Tuning a nanobody against a bacterial SUI1 domain protein

The target was a bacterial protein containing a SUI1 domain, and the sequence used may be just one domain of it: MRQESYKKQVPQGTQVYSTDPDPLPPPAAPDPGPPPKQQTARIWRDSKRRKGKTVTVIGGLQHDPATFEELLKTLKKSLGAGGTFKDGEIEIQGDHREAISAFFLKLGYKVKAVGG

The site combined a helical surface, offering leucines alongside charged and polar side chains, with neighboring loops that included a proline-rich stretch. All structures and binding effects described here were computed, and none was measured in an experiment.

The starting binder was a nanobody of 125 residues: QVQLVESGGGVVQTGDSLMLSCTVSGHTFIIAILGWFRQTPRKQREFVAAIRWIPVSTIYGNSVKGRFTVSRDNAKNMVYLRMNSLKPEDTAVYFCAVLKDGTLDPGTPEDYDYWGQGTQVTVSS

Predicted starting complex, target first:
């Protein structure tokens, strides 16, 4: 597992010329987390957090911020609805539980309706 | 109304690199997988590579692994196939295709919903 490798340490040292090759690609790319088939999108309706207006909330996912941003943008465009990501959850204005369930199922996630 | 347009094909020499692009437009569905396939006369389409849209991941056919790379431009609906170390046997018409159901095998051409018209790549000896 290419972990982080915390940092290459070498105390310094450096070894004799055996360089570490390399390749660490910059890490960056964030780890998007487990593949969809190993995650369950929990989806529910909530009307308490926006002054009684209904939102659909998606939680239970493990992804990097860039992947959450892409999911949010895609859902907002697909549904024609506003939305936000906060505290590990995606909120979409309106009651879109069926459409959002279908969206995640087509991407290969497991889906669980919560509270319903 | 859904259109997939490949570009970037051409004639190159053995050992060269080439990059193909696929632009997807007109769709109202969410793309789950974009795949690249290739075909020579008298043969069935061969899976080359695919990219899953969200979360991003890539899959390669055995004959191109290590030489080809697929990537996506997040700001555009474009996917690229960079082909390095080209050989005469890579000569083919290359097609991009879209699969709406991300639970299906990206290597099965019969499952794809939309296809481009193809772009010719010819690798000379």
């Amino acid at each position: 597992m290419r972990q982080e490798s915390y940092k290459k340490q070498v105390p310094q040292g450096t070894q004799v010329y055996s360089t570490d090759p390399d390749p660490l690609p910059p890490p960056a790319a964030p780890d998007p987390g487990p593949p969809p088939k190993q995650q369950t999108a929990r989806i529910w309706r909530d009307s308490k957090r926006r002054k009684g207006k209904t939102v659909t909330v998606i939680g239970g996912l493990q992804h990097d911020p860039a992947t959450f941003e892409e999911l949010l943008k895609t859902l907002k465009k697909s549904l024609g609805a506003g939305g936000t990501f906060k505290d590990g959850e995606i909120e979409i204005q309106g009651d879109h539980r069926e459409a959002i369930s279908a969206f995640f199922l087509k991407l290969g996630y497991k889906v669980k309706a919560v509270g319903g | 109304q859904v259109q997939l347009v490949e570009s970037g094909g051409g004639v190159v020499q053995t050992g060269d690199s080439l990059m193909l692009s696929c632009t997807v437009s007109g769709h109202t569905f969410i793309i789950a997988i974009l795949g690249w396939f290739r075909q020579t006369p008298r043969k069935q389409r061969e899976f080359v590579a695919a990219i899953r849209w969200i979360p991003v991941s890539t899959i390669y056919g055995n004959s191109v692994k290590g030489r080809f790379t697929v990537s996506r431009d997040n700001a555009k609906n474009m996917v690229y196939l960079r082909m390095n170390s080209l050989k005469p046997e890579d000569t083919a018409v290359y097609f991009c295709a879209v699969l709406k159901d991300g639970t299906l095998d990206p290597g099965t051409p019969e499952d794809y919903d939309y296809w481009g018209q193809g772009t010719q790549v010819t690798v000379s000896s």

Residues are numbered sequentially along each chain, without an antibody numbering scheme. At the start, the binder's Ile30, in CDR1, rested against target Thr74 and Phe103. In CDR2, Ile54 met target Glu70, Leu71 and Leu107, while Pro55 lay against Pro32, Pro36, His63 and Tyr109. Framework Arg72 formed a salt bridge with target Glu70, and Gly102, in CDR3, made a backbone-to-backbone hydrogen bond with target Lys106. Each variant was built on the best design so far, the incumbent, and compared with it.

The first variant changed CDR1 Phe29 to Thr, and it ranked lower than the starting design. Neither side chain held a steady contact with the target. The binder shifted, bringing Ile54 against target Tyr109 and letting the Val56 backbone hydrogen bond to target Thr67, but Ile30 lost its packing on target Thr74. Any cost was presumably indirect, and the starting design stayed.

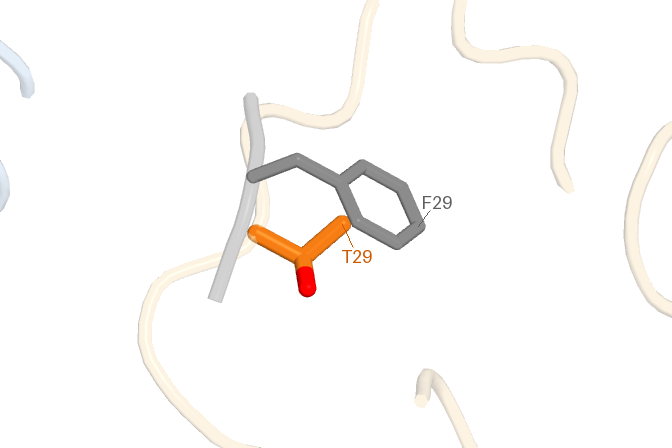
Phe29 to Thr, with no target residue near enough to draw; close-ups show the old side chain in gray, the new one in orange and target residues in blue. Throughout, dashed lines are the polar contacts of just the one model drawn; some don't hold up in repeat predictions, and the text doesn't count them.

Pairing Phe29 to Thr with Trp53 to Arg, in CDR2, was predicted to be advantageous. Trp53 had only grazed target Glu70, whereas Arg53 hydrogen bonded to target Thr74. In the shifted pose, Thr29 settled against target Thr74, Lys77 and Ser78, while Ile30 gave up Thr74 and Phe103. Since Thr29 alone had not helped, the arginine appeared to make the difference, perhaps because a long hydrogen bond donor suited this polar helix face better than a bulky ring. Both mutations were carried forward.

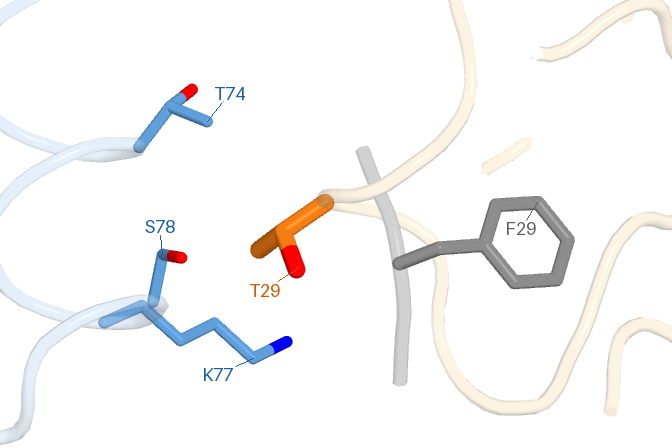
Phe29 to Thr beside target Thr74, Lys77 and Ser78, with the old binder laid onto the new pose.

Thr28 to Asp in CDR1, together with Arg53 to Asn, scored far below this incumbent. Asp28 lost the threonine's faint contact with target Lys77, and Asn53 merely brushed Glu70 instead of bonding to Thr74. Binder Ile30 regained target Phe103, but Thr29 left Thr74 and Lys77, and Asp101 stopped packing against Lys106. Asparagine may have been too short to replace arginine, although either mutation could have contributed.

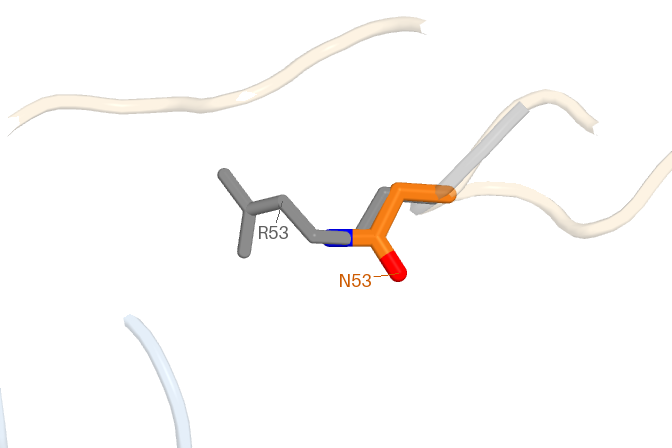
Arg53 to Asn, with the old binder laid onto the new pose and no target residue near enough to draw.

The combination of Thr29 to Phe and Arg53 to Lys was predicted to destabilize the complex severely. Neither new residue kept a steady target contact, and binder Asp101 lost both its packing and its salt bridge with target Lys106. Retaining a positive charge at position 53 was not enough in this pairing.

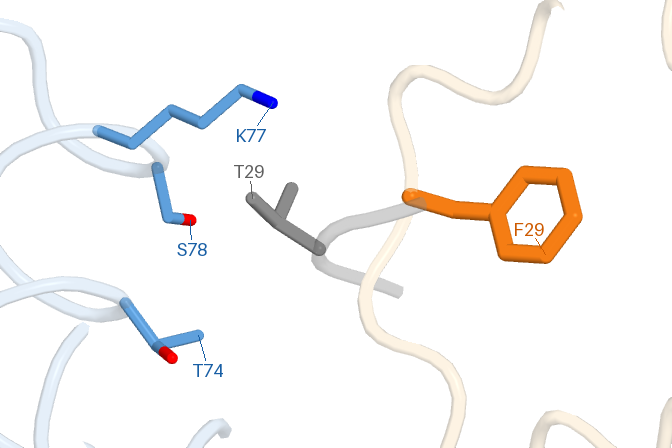
Thr29 to Phe near target Thr74, Lys77 and Ser78.

Next came Ile54 to Val with Lys100 to Arg, in CDR3, which ranked much lower. Val54 still lay against target Glu70 and Leu71, and Arg100, like the lysine, scarcely reached target Lys106. The pose moved, but these contacts did not explain so large a drop.

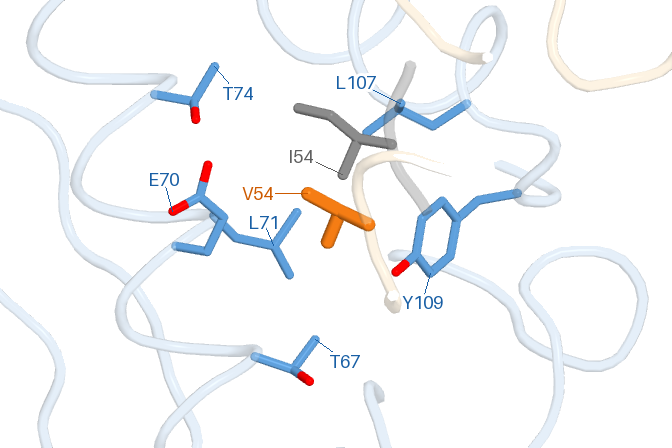
Ile54 to Val among target Glu70, Leu71, Thr74 and Leu107.

Changing CDR2 Pro55 to Lys and Val56 to Ile was predicted to be highly damaging. Pro55 had nestled against target Pro32, Pro36 and His63, while Val56 had only skimmed Pro32. The variant could not be placed reliably on the target, so its contacts were unknown. A flexible, charged lysine may have been a poor partner for that cluster of rings.

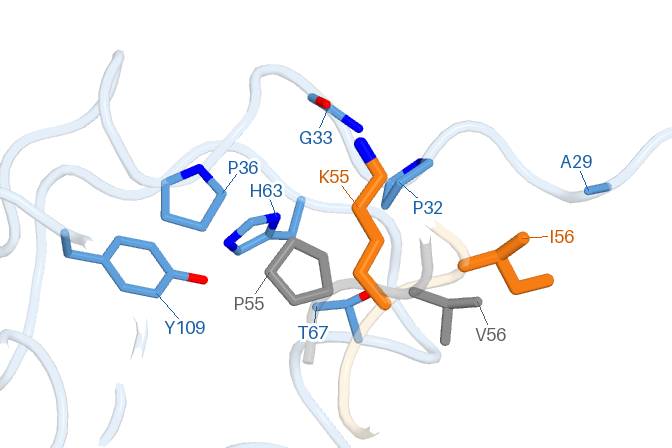
Pro55 to Lys and Val56 to Ile, laid onto the earlier pose near target Pro32, Pro36 and His63.

Ile54 to Ser plus Val56 to Phe scored far below the incumbent and yielded no dependable binding arrangement. Serine would offer little of the nonpolar surface that isoleucine had presented to target Leu71 and the stem of Glu70. The larger ring at position 56 might also have interfered.

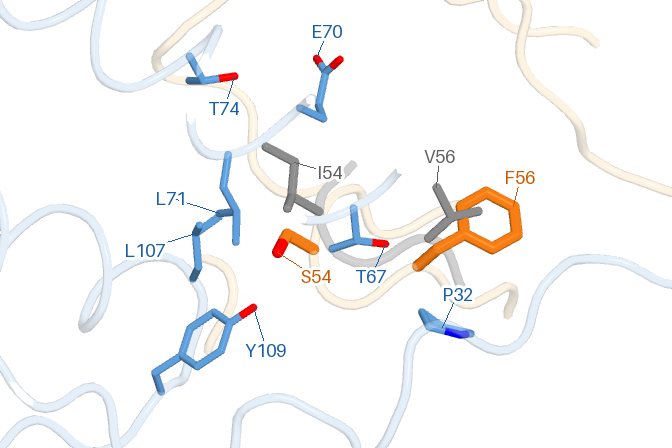
Ile54 to Ser and Val56 to Phe, laid onto the earlier pose near target Pro32, Glu70 and Leu71.

With Arg53 to Asp and CDR3 Asp101 to Phe, the predicted complex was strongly destabilized, and its geometry became uncertain. The pair removed the side chains that had bonded to target Thr74 and formed the salt bridge with Lys106. Asp53 could also have been repelled by nearby target Glu70.

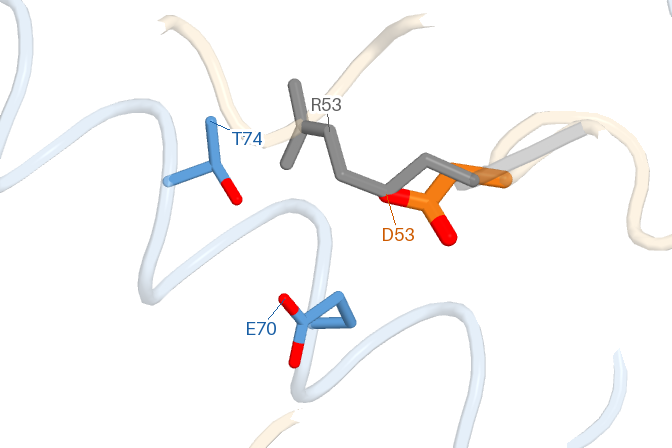
Arg53 to Asp, laid onto the earlier pose beside target Glu70 and Thr74.

Ile54 to His, on its own, ranked far lower. No trustworthy pose replaced the one in which isoleucine had pressed against target Glu70 and Leu71. This single change suggested that a flat, polar ring could not stand in for a branched aliphatic side chain here.

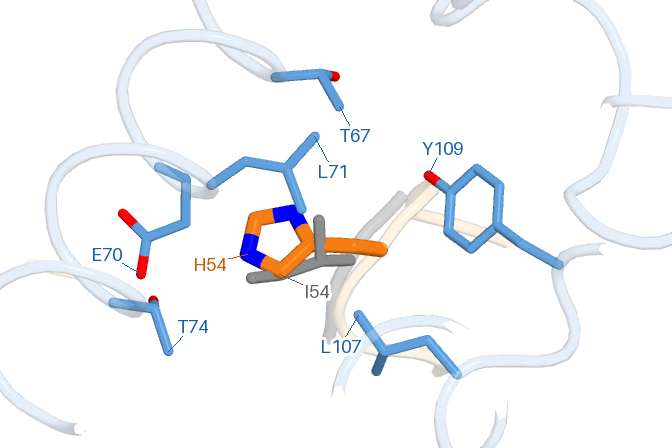
Ile54 to His, laid onto the earlier pose among target Glu70, Leu71 and Leu107.

Pro55 to Tyr was predicted to stabilize the complex. Tyrosine kept the proline's contacts with target Pro32, Pro36 and His63, extended them to Pro34 and Pro35, and hydrogen bonded to the backbone of Gly33. Aromatic rings pack well against prolines, and tyrosine's hydroxyl can engage exposed backbone, which probably explained the gain. As the pose adjusted, binder Ile54 picked up target Leu107 and framework Asn74 reached target Glu70. This variant became the incumbent.

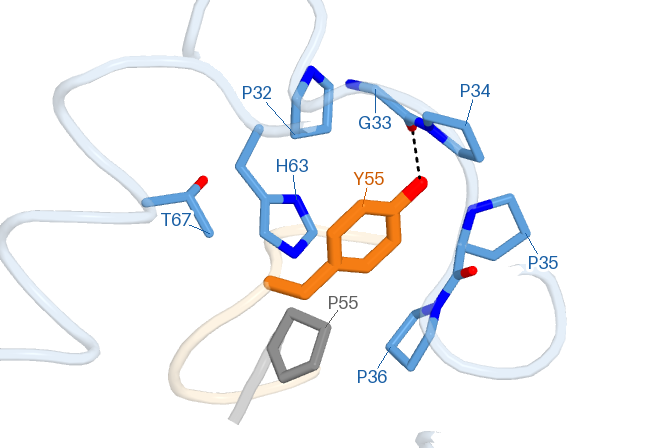
Pro55 to Tyr with target Pro32, Gly33, Pro34, Pro35, Pro36 and His63.

Thr28 to Gly with Gly102 to His scored far below it, and left the binder's placement unresolved. Thr28 had made only slight contact with target Lys77, but Gly102 had bonded to the Lys106 backbone. A side chain might have crowded that close approach, though a new glycine could also have loosened CDR1.

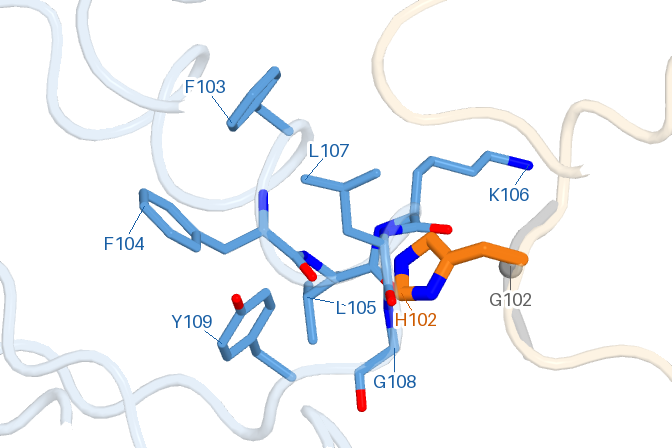
Gly102 to His, laid onto the earlier pose near target Leu105, Lys106 and Leu107.

Thr28 to Ala and Asp101 to Glu together were predicted to be very damaging, with no reliable pose emerging. Glutamate retained the charge that had paired Asp101 with target Lys106, so its extra length may have mattered. The loss of Thr28, despite its marginal contact with Lys77, was another possible cause.

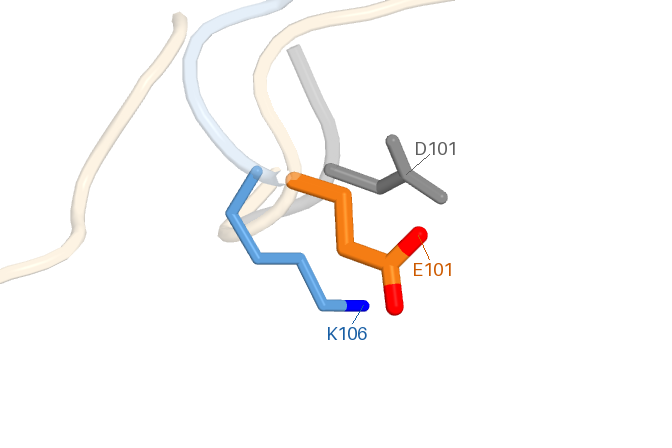
Asp101 to Glu, laid onto the earlier pose beside target Lys106.

When CDR3 Leu99 was changed to Gln, the variant ranked much lower. The pose shifted, yet neither residue steadily touched the target, so the contacts offered no explanation. Leucine may have been supporting the loop's shape.

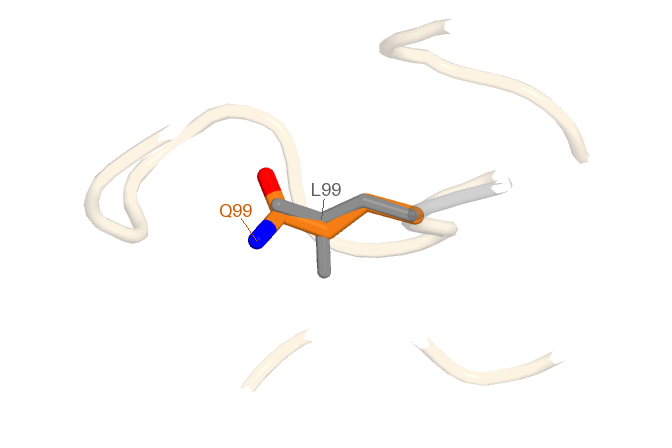
Leu99 to Gln, with the old binder laid onto the new pose and no target residue near enough to draw.

Val56 to Pro with Thr103 to Asn, in CDR3, scored far above the incumbent. Val56 had by then no steady target contact, whereas Pro56 sat against target Pro32. Thr103 had lightly touched target Leu105, Lys106 and Gly108, while Asn103 hydrogen bonded to the Leu105 backbone. In the new pose, binder Arg52 also bonded to the backbone of target Leu107. Proline may have stiffened CDR2 while asparagine secured CDR3, but neither was tested alone. Both were carried forward.

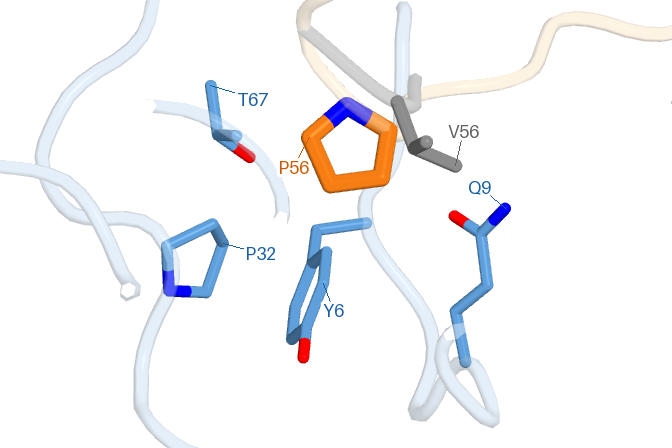
Val56 to Pro near target Tyr6, Gln9, Pro32 and Thr67, with the old binder laid onto the new pose.

CDR2 Ser57 to Gly, combined with Gly102 to Val, was predicted to be severely damaging and gave no credible pose. Ser57 had packed against target Glu4 and hydrogen bonded to it, and glycine offered no side chain for that role. Valine, like histidine earlier, may have obstructed the backbone contact with target Lys106.

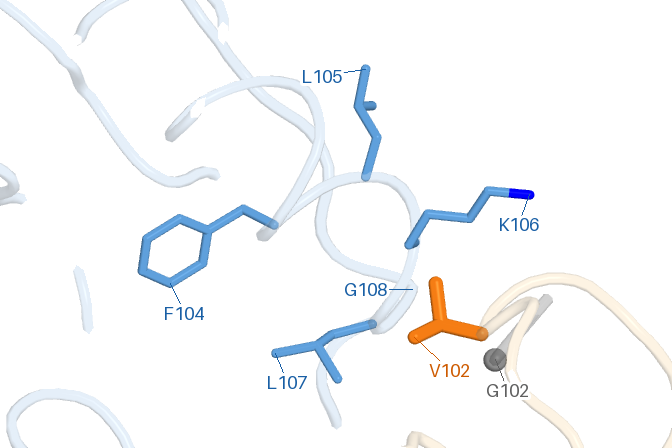
Gly102 to Val, laid onto the earlier pose near target Leu105, Lys106 and Leu107.

The best design therefore carried Phe29 to Thr, Trp53 to Arg, Pro55 to Tyr, Val56 to Pro and Thr103 to Asn. It ranked far higher than the start, with a confidently predicted interface: QVQLVESGGGVVQTGDSLMLSCTVSGHTTIIAILGWFRQTPRKQREFVAAIRRIYPSTIYGNSVKGRFTVSRDNAKNMVYLRMNSLKPEDTAVYFCAVLKDGNLDPGTPEDYDYWGQGTQVTVSS

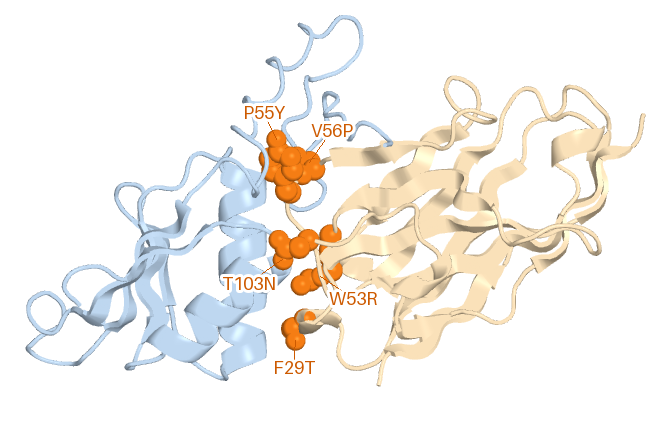
The final complex, with the target in pale blue, the binder in pale orange and the side chains that differ from the start as orange spheres.

Overall, the predictions favored an interface centered on CDR2. Binder position 55 did best with tyrosine spread across the target's prolines, with Pro56 beside it, and position 54 with isoleucine against Leu71 and Leu107. The polar helix face suited the binder's Arg53, which in the final model bonded to Thr74 and formed a salt bridge with Glu70, accompanied by a small threonine at position 29. Binder Arg52, Ser57, Thr58 and Ile59 engaged the target's N-terminal segment, including a salt bridge from Arg52 to Glu4. In CDR3, the favored arrangement was Asp101 paired with target Lys106, with Gly102 and Asn103 bonding to the target backbone.

The predictions argued against histidine at binder position 54 and glutamine at 99. With less certainty, because the mutations came in pairs, they also disfavored smaller residues at 54, lysine at 55, added bulk at 102, and replacing Thr28, Arg53, Ser57 or Asp101, even where the replacement kept the same charge.